Biochemist: The target is a bacterial multi-ubiquitin domain-containing protein: MSAGRKIMIYVRGRKHEAQEEQISYDEVVNLGYPNGKHGPLYEYDVTWTDGPRGEEEGILKEGEETKIIEGMRFNVKFTDKS

The starting binder is an antibody Fv, numbered sequentially along each chain: VH: DVQLQESGPGLVKPSQSLSLTCSVTGYSSTSGFFWNWIRQFPGNKLEWMGYIYPGGIILYNPSLKNRVSITRDTSKNQFFLKLNSVTAEDTARYYCTRTENGENYWGQGTLVTVSA VL: DIVMTQSQKFMSTSVGDRVSITCKASQNVEFLLAWYQQKPGQSPKLLIYSKNDRYTGVPDRFTGSGSGTDFTLTINNMKSEDLADYFCQQSDDWPYTFGAGTKLELK

The predicted pose of the binder on its target:
């Protein structure tokens, strides 16, 4: 049995194992708010800290992916715009 | 519609490993859903064991003390639970579920008894 | 772990009644609260997610309310097919924990 590469990241303070070196906005949102609200009146703002050198902090926008490294932390803020 | 079916040995001896397969049939063209393992003990207590999410992203219940692993085979529409070093306290009905994107599907569950 | 408390293990009710089942979280879980129904011999079925959103096909006599730590599932005009066990679950922080359940019974 071969083990894939594992990268440990945090989403809303929750430790996750990731097997790929990138993560998308949609993936982070769903990991942060499982069974959360979706639709045009609901917004999720995704940011990170402890990212790669030179990009230690950042904003992940809808439709984007970002590289992940060990210990990278994602924060997800929910806004109800109704 | 999506259907899930758990399979595996119904009887496991203490200290051995419990291995279960979730087979997925039917089709709903969606991505971004969680594949969970949840067990129900005698007395009806429910416990979430962990999930795997597309891209191989995994979260485990820390109470299982690294005894648990969840893997998948996307070519066969299957995902798997392995629980090591079982005791009688692991006797339960084990469910696989698919959640998110407006979906919530459960298998019928499979009873696993841990007994000498 | 976040403890989900359903203070009433059993509730006696009659067809046509309004029934309220409560669930209290040991800490704020925001809106990440779900309700499941389980009938004998069946797997749990989702009724409510995100505290107050009805799952597809769930009759509108089922409503969810509350926020933060205190949540309620209300069944208006209870029907015989609603006799079941009801569980709350939070998905705010892992492990994602369930309440111990409330069984609805006929008087």
């Amino acid at each position: 049995m071969s083990a894939g590469r594992k990268i440990m990241i945090y989403v809303r303070g929750r430790k996750h194992e990731a097997q790929e070196e990138q993560i998308s906005y949609d993936e982070v949102v769903n990991l942060g708010y499982p069974n959360g609200k979706h639709g045009p009146l609901y917004e999720y703002d995704v940011t990170w800290t402890d990212g790669p050198r030179g990009e230690e902090e950042g904003i992940l926008k809808e439709g984007e992916e970002t590289k992940i490294i060990e210990g990278m932390r994602f924060n997800v803020k929910f806004t109800d715009k109704s | 519609d999506v259907q899930l079916q758990e399979s595996g040995p119904g009887l496991v001896k203490p200290s051995q490993s419990l291995s279960l397969t979730c087979s997925v049939t039917g089709y709903s063209s969606t991505s971004g859903f969680f594949w969970n393992w949840i067990r129900q003990f005698p007395g009806n207590k429910l416990e979430w064991m962990g999930y795997i999410y597309p891209g191989g992203i995994i979260l485990y219940n820390p109470s299982l003390k690294n005894r648990v692993s969840i893997t998948r085979d996307t070519s066969k529409n299957q995902f798997f639970l392995k629980l090591n070093s079982v005791t009688a306290e692991d006797t339960a009905r084990y469910y696989c579920t698919r959640t998110e994107n407006g979906e919530n599907y459960w298998g019928q569950g499979t009873l696993v008894t841990v007994s000498a | 772990d976040i403890v989900m408390t359903q203070s009433q293990k059993f509730m006696s009710t009659s067809v046509g009644d309004r029934v309220s089942i409560t669930c209290k979280a040991s800490q704020n879980v925001e809106f990440l609260l779900a309700w499941y129904q389980q009938k004998p011999g069946q797997s749990p079925k989702l009724l409510i997610y995100s505290k107050n959103d009805r799952y597809t096909g769930v009759p509108d006599r089922f409503t969810g309310s509350g926020s933060g730590t205190d949540f309620t599932l209300t069944i208006n005009n209870m029907k015989s097919e609603d006799l079941a066990d009801y569980f709350c679950q939070q998905s705010d922080d892992w492990p994602y924990t369930f309440g111990a359940g409330t069984k609805l019974e006929l008087k």

Where do they meet?

Structural biologist: All structures and binding outcomes here are predictions, not experimental results. The site spans the target's Arg12 to Glu20, a helix carrying Glu27, Asn30 and Leu31, and the loop from Tyr33 to His38. Heavy-chain residues cover the helix and the strand around target His16. Light-chain carboxylates pair with target Arg12, Arg14 and Lys37, and both chains reach the loop.

Biochemist: What does light-chain E30W, in CDR-L1, do?

Structural biologist: It ranks worse, so the starting design remains the parent, the one each step builds on and is compared with. Glutamate forms a salt bridge with target Arg12 and a hydrogen bond to Tyr33. Tryptophan finds no lasting contact, suggesting that a bulky ring suits this polar spot poorly.

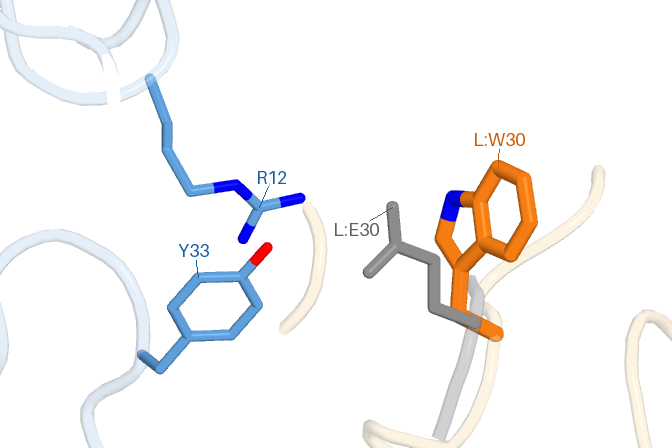
Light-chain E30W beside target Arg12 and Tyr33, with the old side chain gray, the new one orange and target residues blue. Dashes in these pictures mark polar contacts in a single prediction; the discussion ignores those that don't recur across predictions.

Biochemist: And light-chain S50L, in CDR-L2?

Structural biologist: That ranks worse, and serine stays. Its hydrogen bond to the backbone of target Asn35 gives way to leucine packing against Gly36 and Lys37. Light-chain Phe31 and Asn52 also lose their hold on target Lys37, so the larger, nonpolar side chain may unsettle its neighbours.

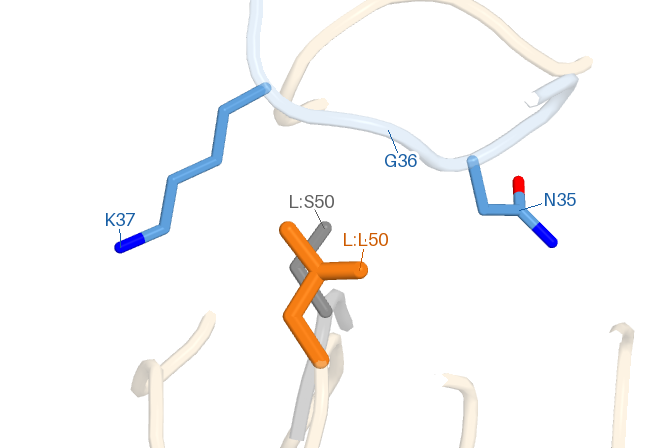
Light-chain S50L with target Asn35, Gly36 and Lys37.

Biochemist: What about heavy-chain I58T and N101Q together with light-chain W94Y?

Structural biologist: The combination ranks better and becomes the parent. In CDR-H2, Thr58 keeps the backbone hydrogen bond with target Glu17. In CDR-H3, neither Asn101 nor Gln101 touches the target consistently at this step. In CDR-L3, Tyr94 lies against target Arg14, as tryptophan does. Heavy-chain Glu100 gains packing against target Asn30, but the contacts explain little, and no single substitution can take the credit.

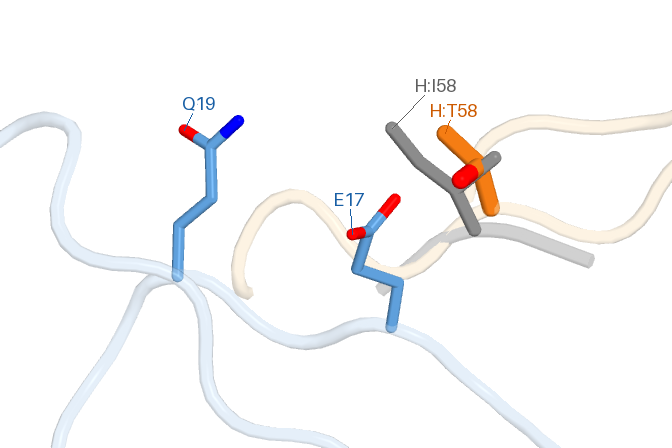
Heavy-chain I58T with target Glu17 and Gln19.

Biochemist: How does light-chain Y96W, in CDR-L3, fare?

Structural biologist: It ranks better and is carried forward. Tyrosine only grazes target Pro34, whereas tryptophan rests against it, probably because the larger aromatic face reaches the proline ring. Light-chain Leu32 now meets that proline too, and heavy-chain Thr99 gains a hydrogen bond to target Asn35.

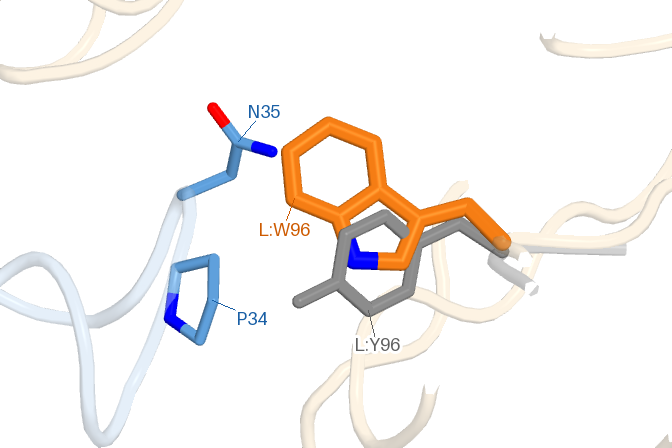
Light-chain Y96W with target Pro34 and Asn35.

Biochemist: What happens with heavy-chain G55S, in CDR-H2?

Structural biologist: The design ranks worse, so glycine is kept. A backbone hydrogen bond with target Gln19 is exchanged for a hydrogen bond to Glu27, and heavy-chain Gln101 gains contact with target His38. Glycine may permit a loop shape that serine disfavors, at a cost the new contacts don't repay.

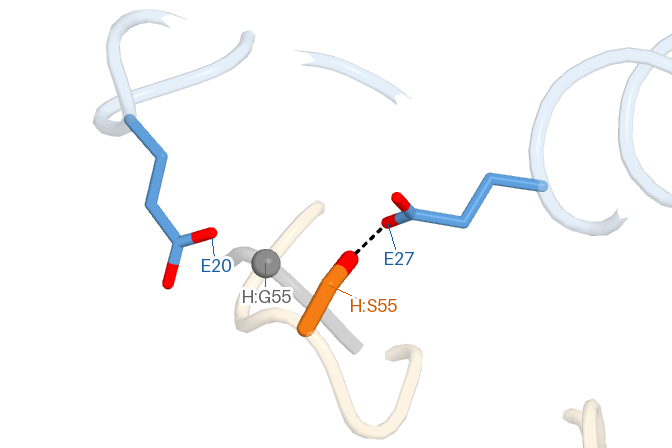
Heavy-chain G55S with target Glu20 and Glu27.

Biochemist: And heavy-chain T99Y, in CDR-H3, with light-chain S91T and D93E, in CDR-L3?

Structural biologist: Together they rank far worse and are dropped. Tyr99 loses threonine's hydrogen bond to target Asn35, and Thr91 loses serine's to the backbone of target Pro34. Glu93 preserves the salt bridge with target Arg14. Other binder residues lose contacts with target Arg12, Asn35 and Gly36. Crowding around the target loop is plausible, though the substitutions' effects can't be separated.

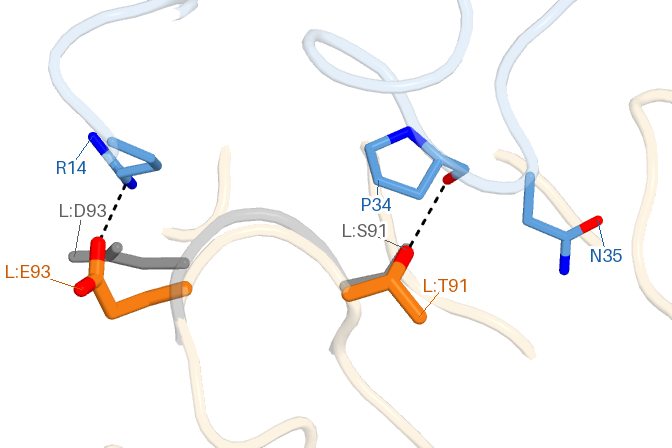
Light-chain D93E and S91T with target Arg14, Pro34 and Asn35.

Biochemist: What does heavy-chain L59Q do in CDR-H2?

Structural biologist: Glutamine ranks better, giving a new parent. Leucine merely brushes target Lys15 and His16, while the amide hydrogen-bonds to the Lys15 backbone. A polar group seems to make better use of this strand's available backbone. Light-chain Glu30 also gains packing against target Tyr33.

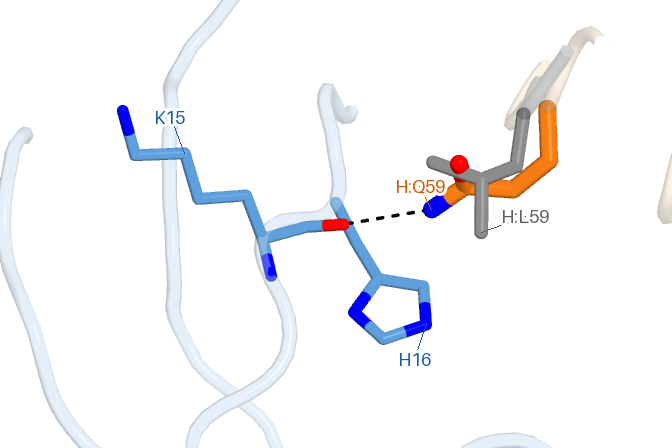
Heavy-chain L59Q with target Lys15 and His16.

Biochemist: How about light-chain E30Q?

Structural biologist: It ranks about the same, and the parent keeps glutamate. Glutamine gives up the salt bridge with target Arg12 and the contacts with Tyr33, while heavy-chain Gln59 gains packing against target His16. The charge therefore looks dispensable, and tryptophan's trouble here is more likely its bulk or hydrophobicity.

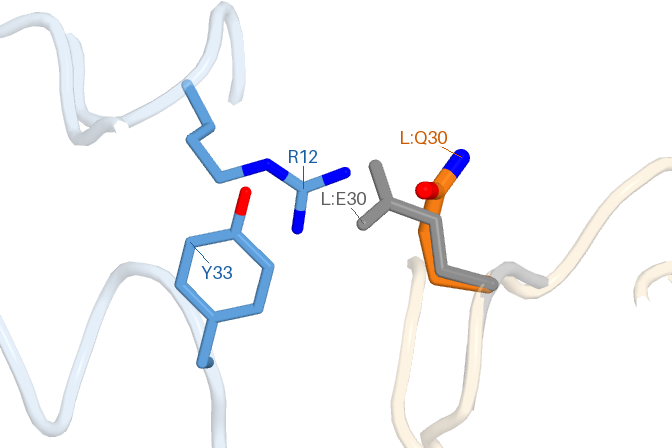
Light-chain E30Q with target Arg12 and Tyr33.

Biochemist: And light-chain Y94R?

Structural biologist: Arginine ranks worse, so tyrosine stays. In this parent, the tyrosine lies against target Arg14 and His16 and hydrogen-bonds to the histidine. Arginine makes no stable contact. It removes the aromatic ring, and its positive charge may be repelled by target Arg14.

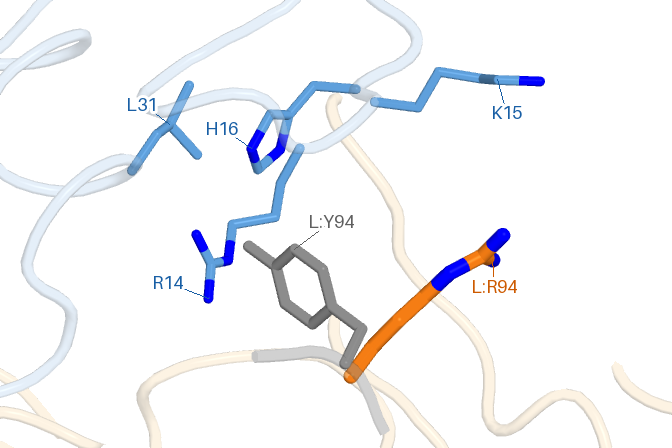
Light-chain Y94R with target Arg14, Lys15, His16 and Leu31.

Biochemist: What comes of the framework substitution light-chain Y49G?

Structural biologist: It ranks worse and is set aside. Tyrosine only skims target Asn35 and Gly36, and glycine still skims Asn35. However, heavy-chain Thr99 and Glu100 lose hydrogen bonds to that asparagine, and Glu100 leaves target Asn30. Despite new contacts elsewhere, the design may miss the ring as a support for CDR-H3.

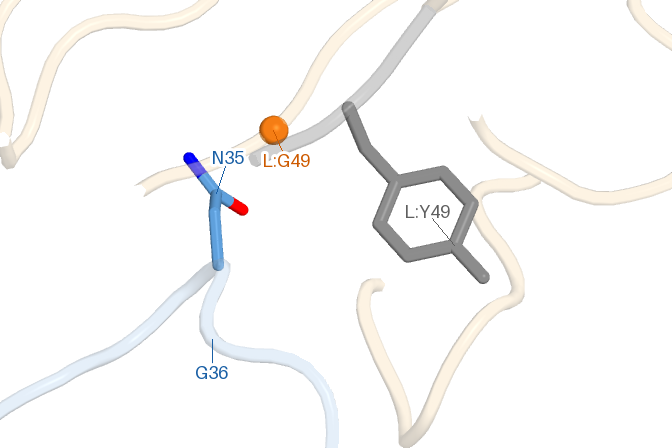
Light-chain Y49G with target Asn35 and Gly36.

Biochemist: What about heavy-chain Y53N, in CDR-H2?

Structural biologist: The ranking is essentially unchanged, and the parent stands. Tyrosine covers target Glu27 and Asn30 and hydrogen-bonds to the latter; asparagine bonds to Glu27 instead. Heavy-chain Phe33 picks up target Asn30, while heavy-chain Ile57 and Glu100 lose contacts. The gains and losses may roughly cancel.

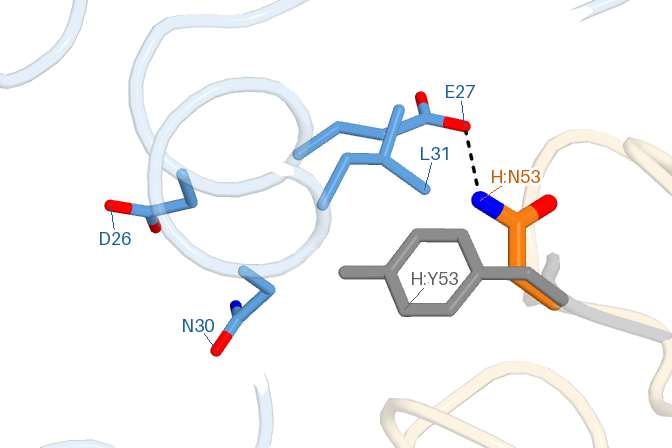
Heavy-chain Y53N with target Asp26, Glu27, Asn30 and Leu31.

Biochemist: And heavy-chain Y53D?

Structural biologist: This also ranks about level with the parent and isn't adopted. Aspartate loses tyrosine's contacts with target Asn30 and sits against Glu27, bringing negative charges together. One would expect a penalty, and the contacts don't explain its absence.

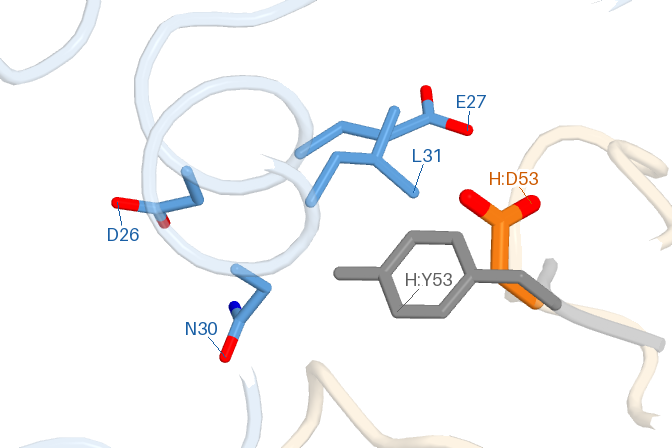
Heavy-chain Y53D with target Asp26, Glu27, Asn30 and Leu31.

Biochemist: How do heavy-chain F34L and Y53E fare with light-chain D93N?

Structural biologist: The set ranks worse, and none is kept. In CDR-H1, Phe34 spans target Asn30, Leu31 and Pro34, but leucine reaches only the proline. Heavy-chain Glu53 leaves target Asn30 and lies near the like-charged Glu27. Light-chain Asn93 touches target Arg14 without the salt bridge. Since aspartate is tolerated at heavy-chain position 53, I suspect the other substitutions, though neither is isolated.

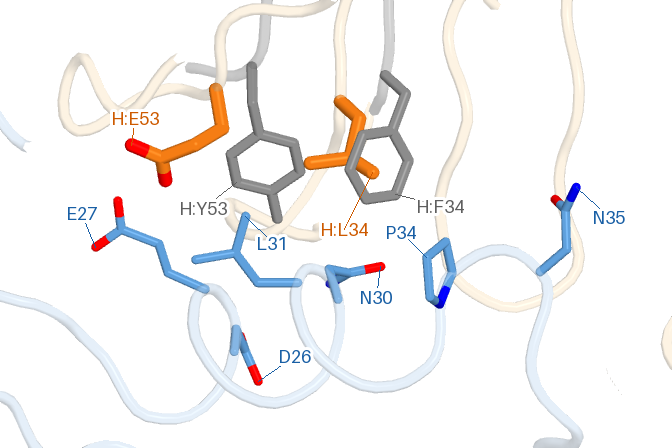
Heavy-chain F34L and Y53E with target Glu27, Asn30, Leu31 and Pro34.

Biochemist: What does heavy-chain G56T, in CDR-H2, do?

Structural biologist: It ranks much like the parent, which keeps glycine. Threonine turns a glancing contact with target Gln19 into packing, but light-chain Glu30 and Phe31 lose packing against target Tyr33 and Gly36, respectively. That may offset the local gain.

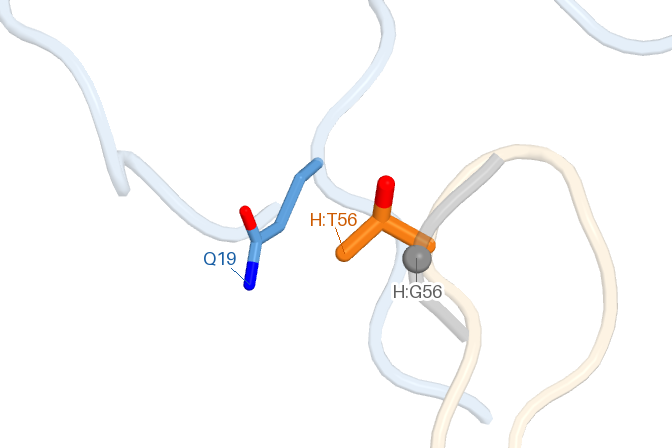
Heavy-chain G56T with target Gln19.

Biochemist: And heavy-chain G102K, in CDR-H3, with light-chain S91D and D93P?

Structural biologist: That step ranks far worse and is discarded. Neither Gly102 nor Lys102 holds a target contact. Light-chain Asp91 bonds to target Asn35 instead of the Pro34 backbone, and light-chain Pro93 forfeits the salt bridge with target Arg14. Heavy-chain Thr99 and Glu100 lose hydrogen bonds to target Asn35. New charges or proline's rigidity could distort the binder's loops, but the blame can't be assigned.

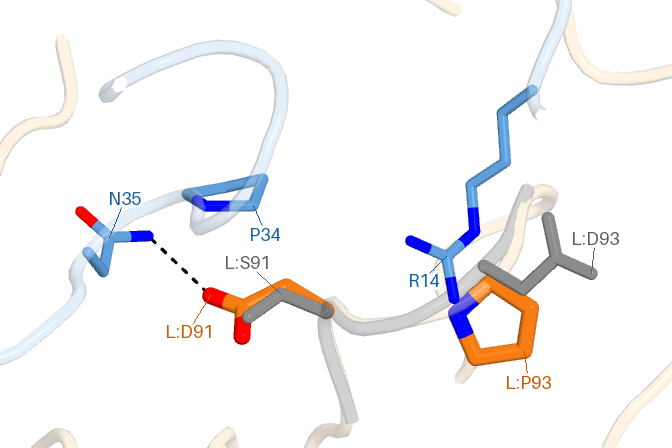
Light-chain S91D and D93P with target Arg14, Pro34 and Asn35.

Biochemist: What about heavy-chain P54L, in CDR-H2?

Structural biologist: The ranking hardly moves, so proline stays. Both side chains only graze target Glu27. Heavy-chain Tyr53 shifts its hydrogen bond from target Asn30 to the Glu27 backbone, and heavy-chain Thr99 trades its bond to target Asn35 for packing. The interface appears to absorb the change.

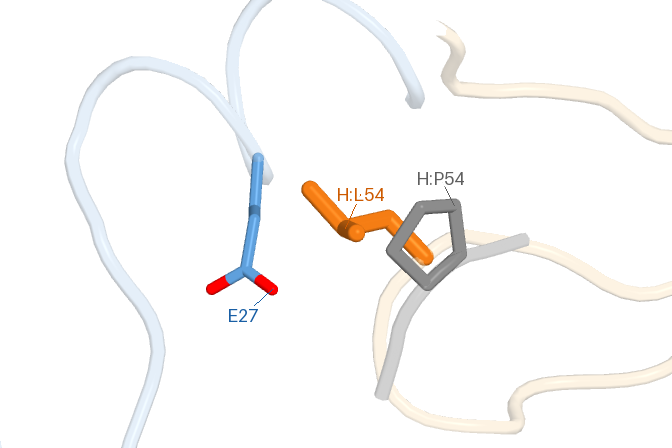
Heavy-chain P54L with target Glu27.

Biochemist: Which design is best overall?

Structural biologist: The one carrying heavy-chain I58T, L59Q and N101Q with light-chain W94Y and Y96W. It ranks far better than the start, and its interface is confidently predicted: VH: DVQLQESGPGLVKPSQSLSLTCSVTGYSSTSGFFWNWIRQFPGNKLEWMGYIYPGGITQYNPSLKNRVSITRDTSKNQFFLKLNSVTAEDTARYYCTRTEQGENYWGQGTLVTVSA VL: DIVMTQSQKFMSTSVGDRVSITCKASQNVEFLLAWYQQKPGQSPKLLIYSKNDRYTGVPDRFTGSGSGTDFTLTINNMKSEDLADYFCQQSDDYPWTFGAGTKLELK

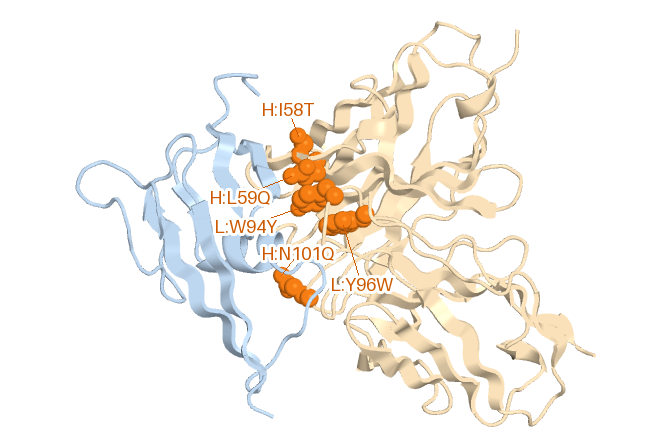
The final complex, with the target pale blue, the binder pale orange and side chains that differ from the start as orange spheres.

Biochemist: So what does this target want from a binder?

Structural biologist: The predictions favor a close fit around target Pro34 and Asn35, with a large aromatic at light-chain 96 and a small hydrogen-bonding residue at light-chain 50. Light-chain Tyr49 seems to help indirectly. Heavy-chain Phe34 and Thr99 and light-chain Ser91 also look worth keeping, though that evidence comes from combined substitutions.

Along the target strand, they favor an amide at heavy-chain 59 for the Lys15 backbone, and an aromatic at light-chain 94 against target Arg14 and His16. Light-chain Asp92 and Asp93 meet the target's arginines, and light-chain Asp53 meets its Lys37, although none is varied alone. Heavy-chain 53, 54 and 56 tolerate the single substitutions tried, without benefit.

The predictions disfavor a bulky ring at light-chain 30, where glutamate or glutamine serves, as well as a positive charge facing target Arg14 and serine in place of heavy-chain Gly55. The largest setbacks come with combinations that replace light-chain Ser91 and Asp93 while enlarging a CDR-H3 residue, so preserving the fit around the target loop looks the safest course.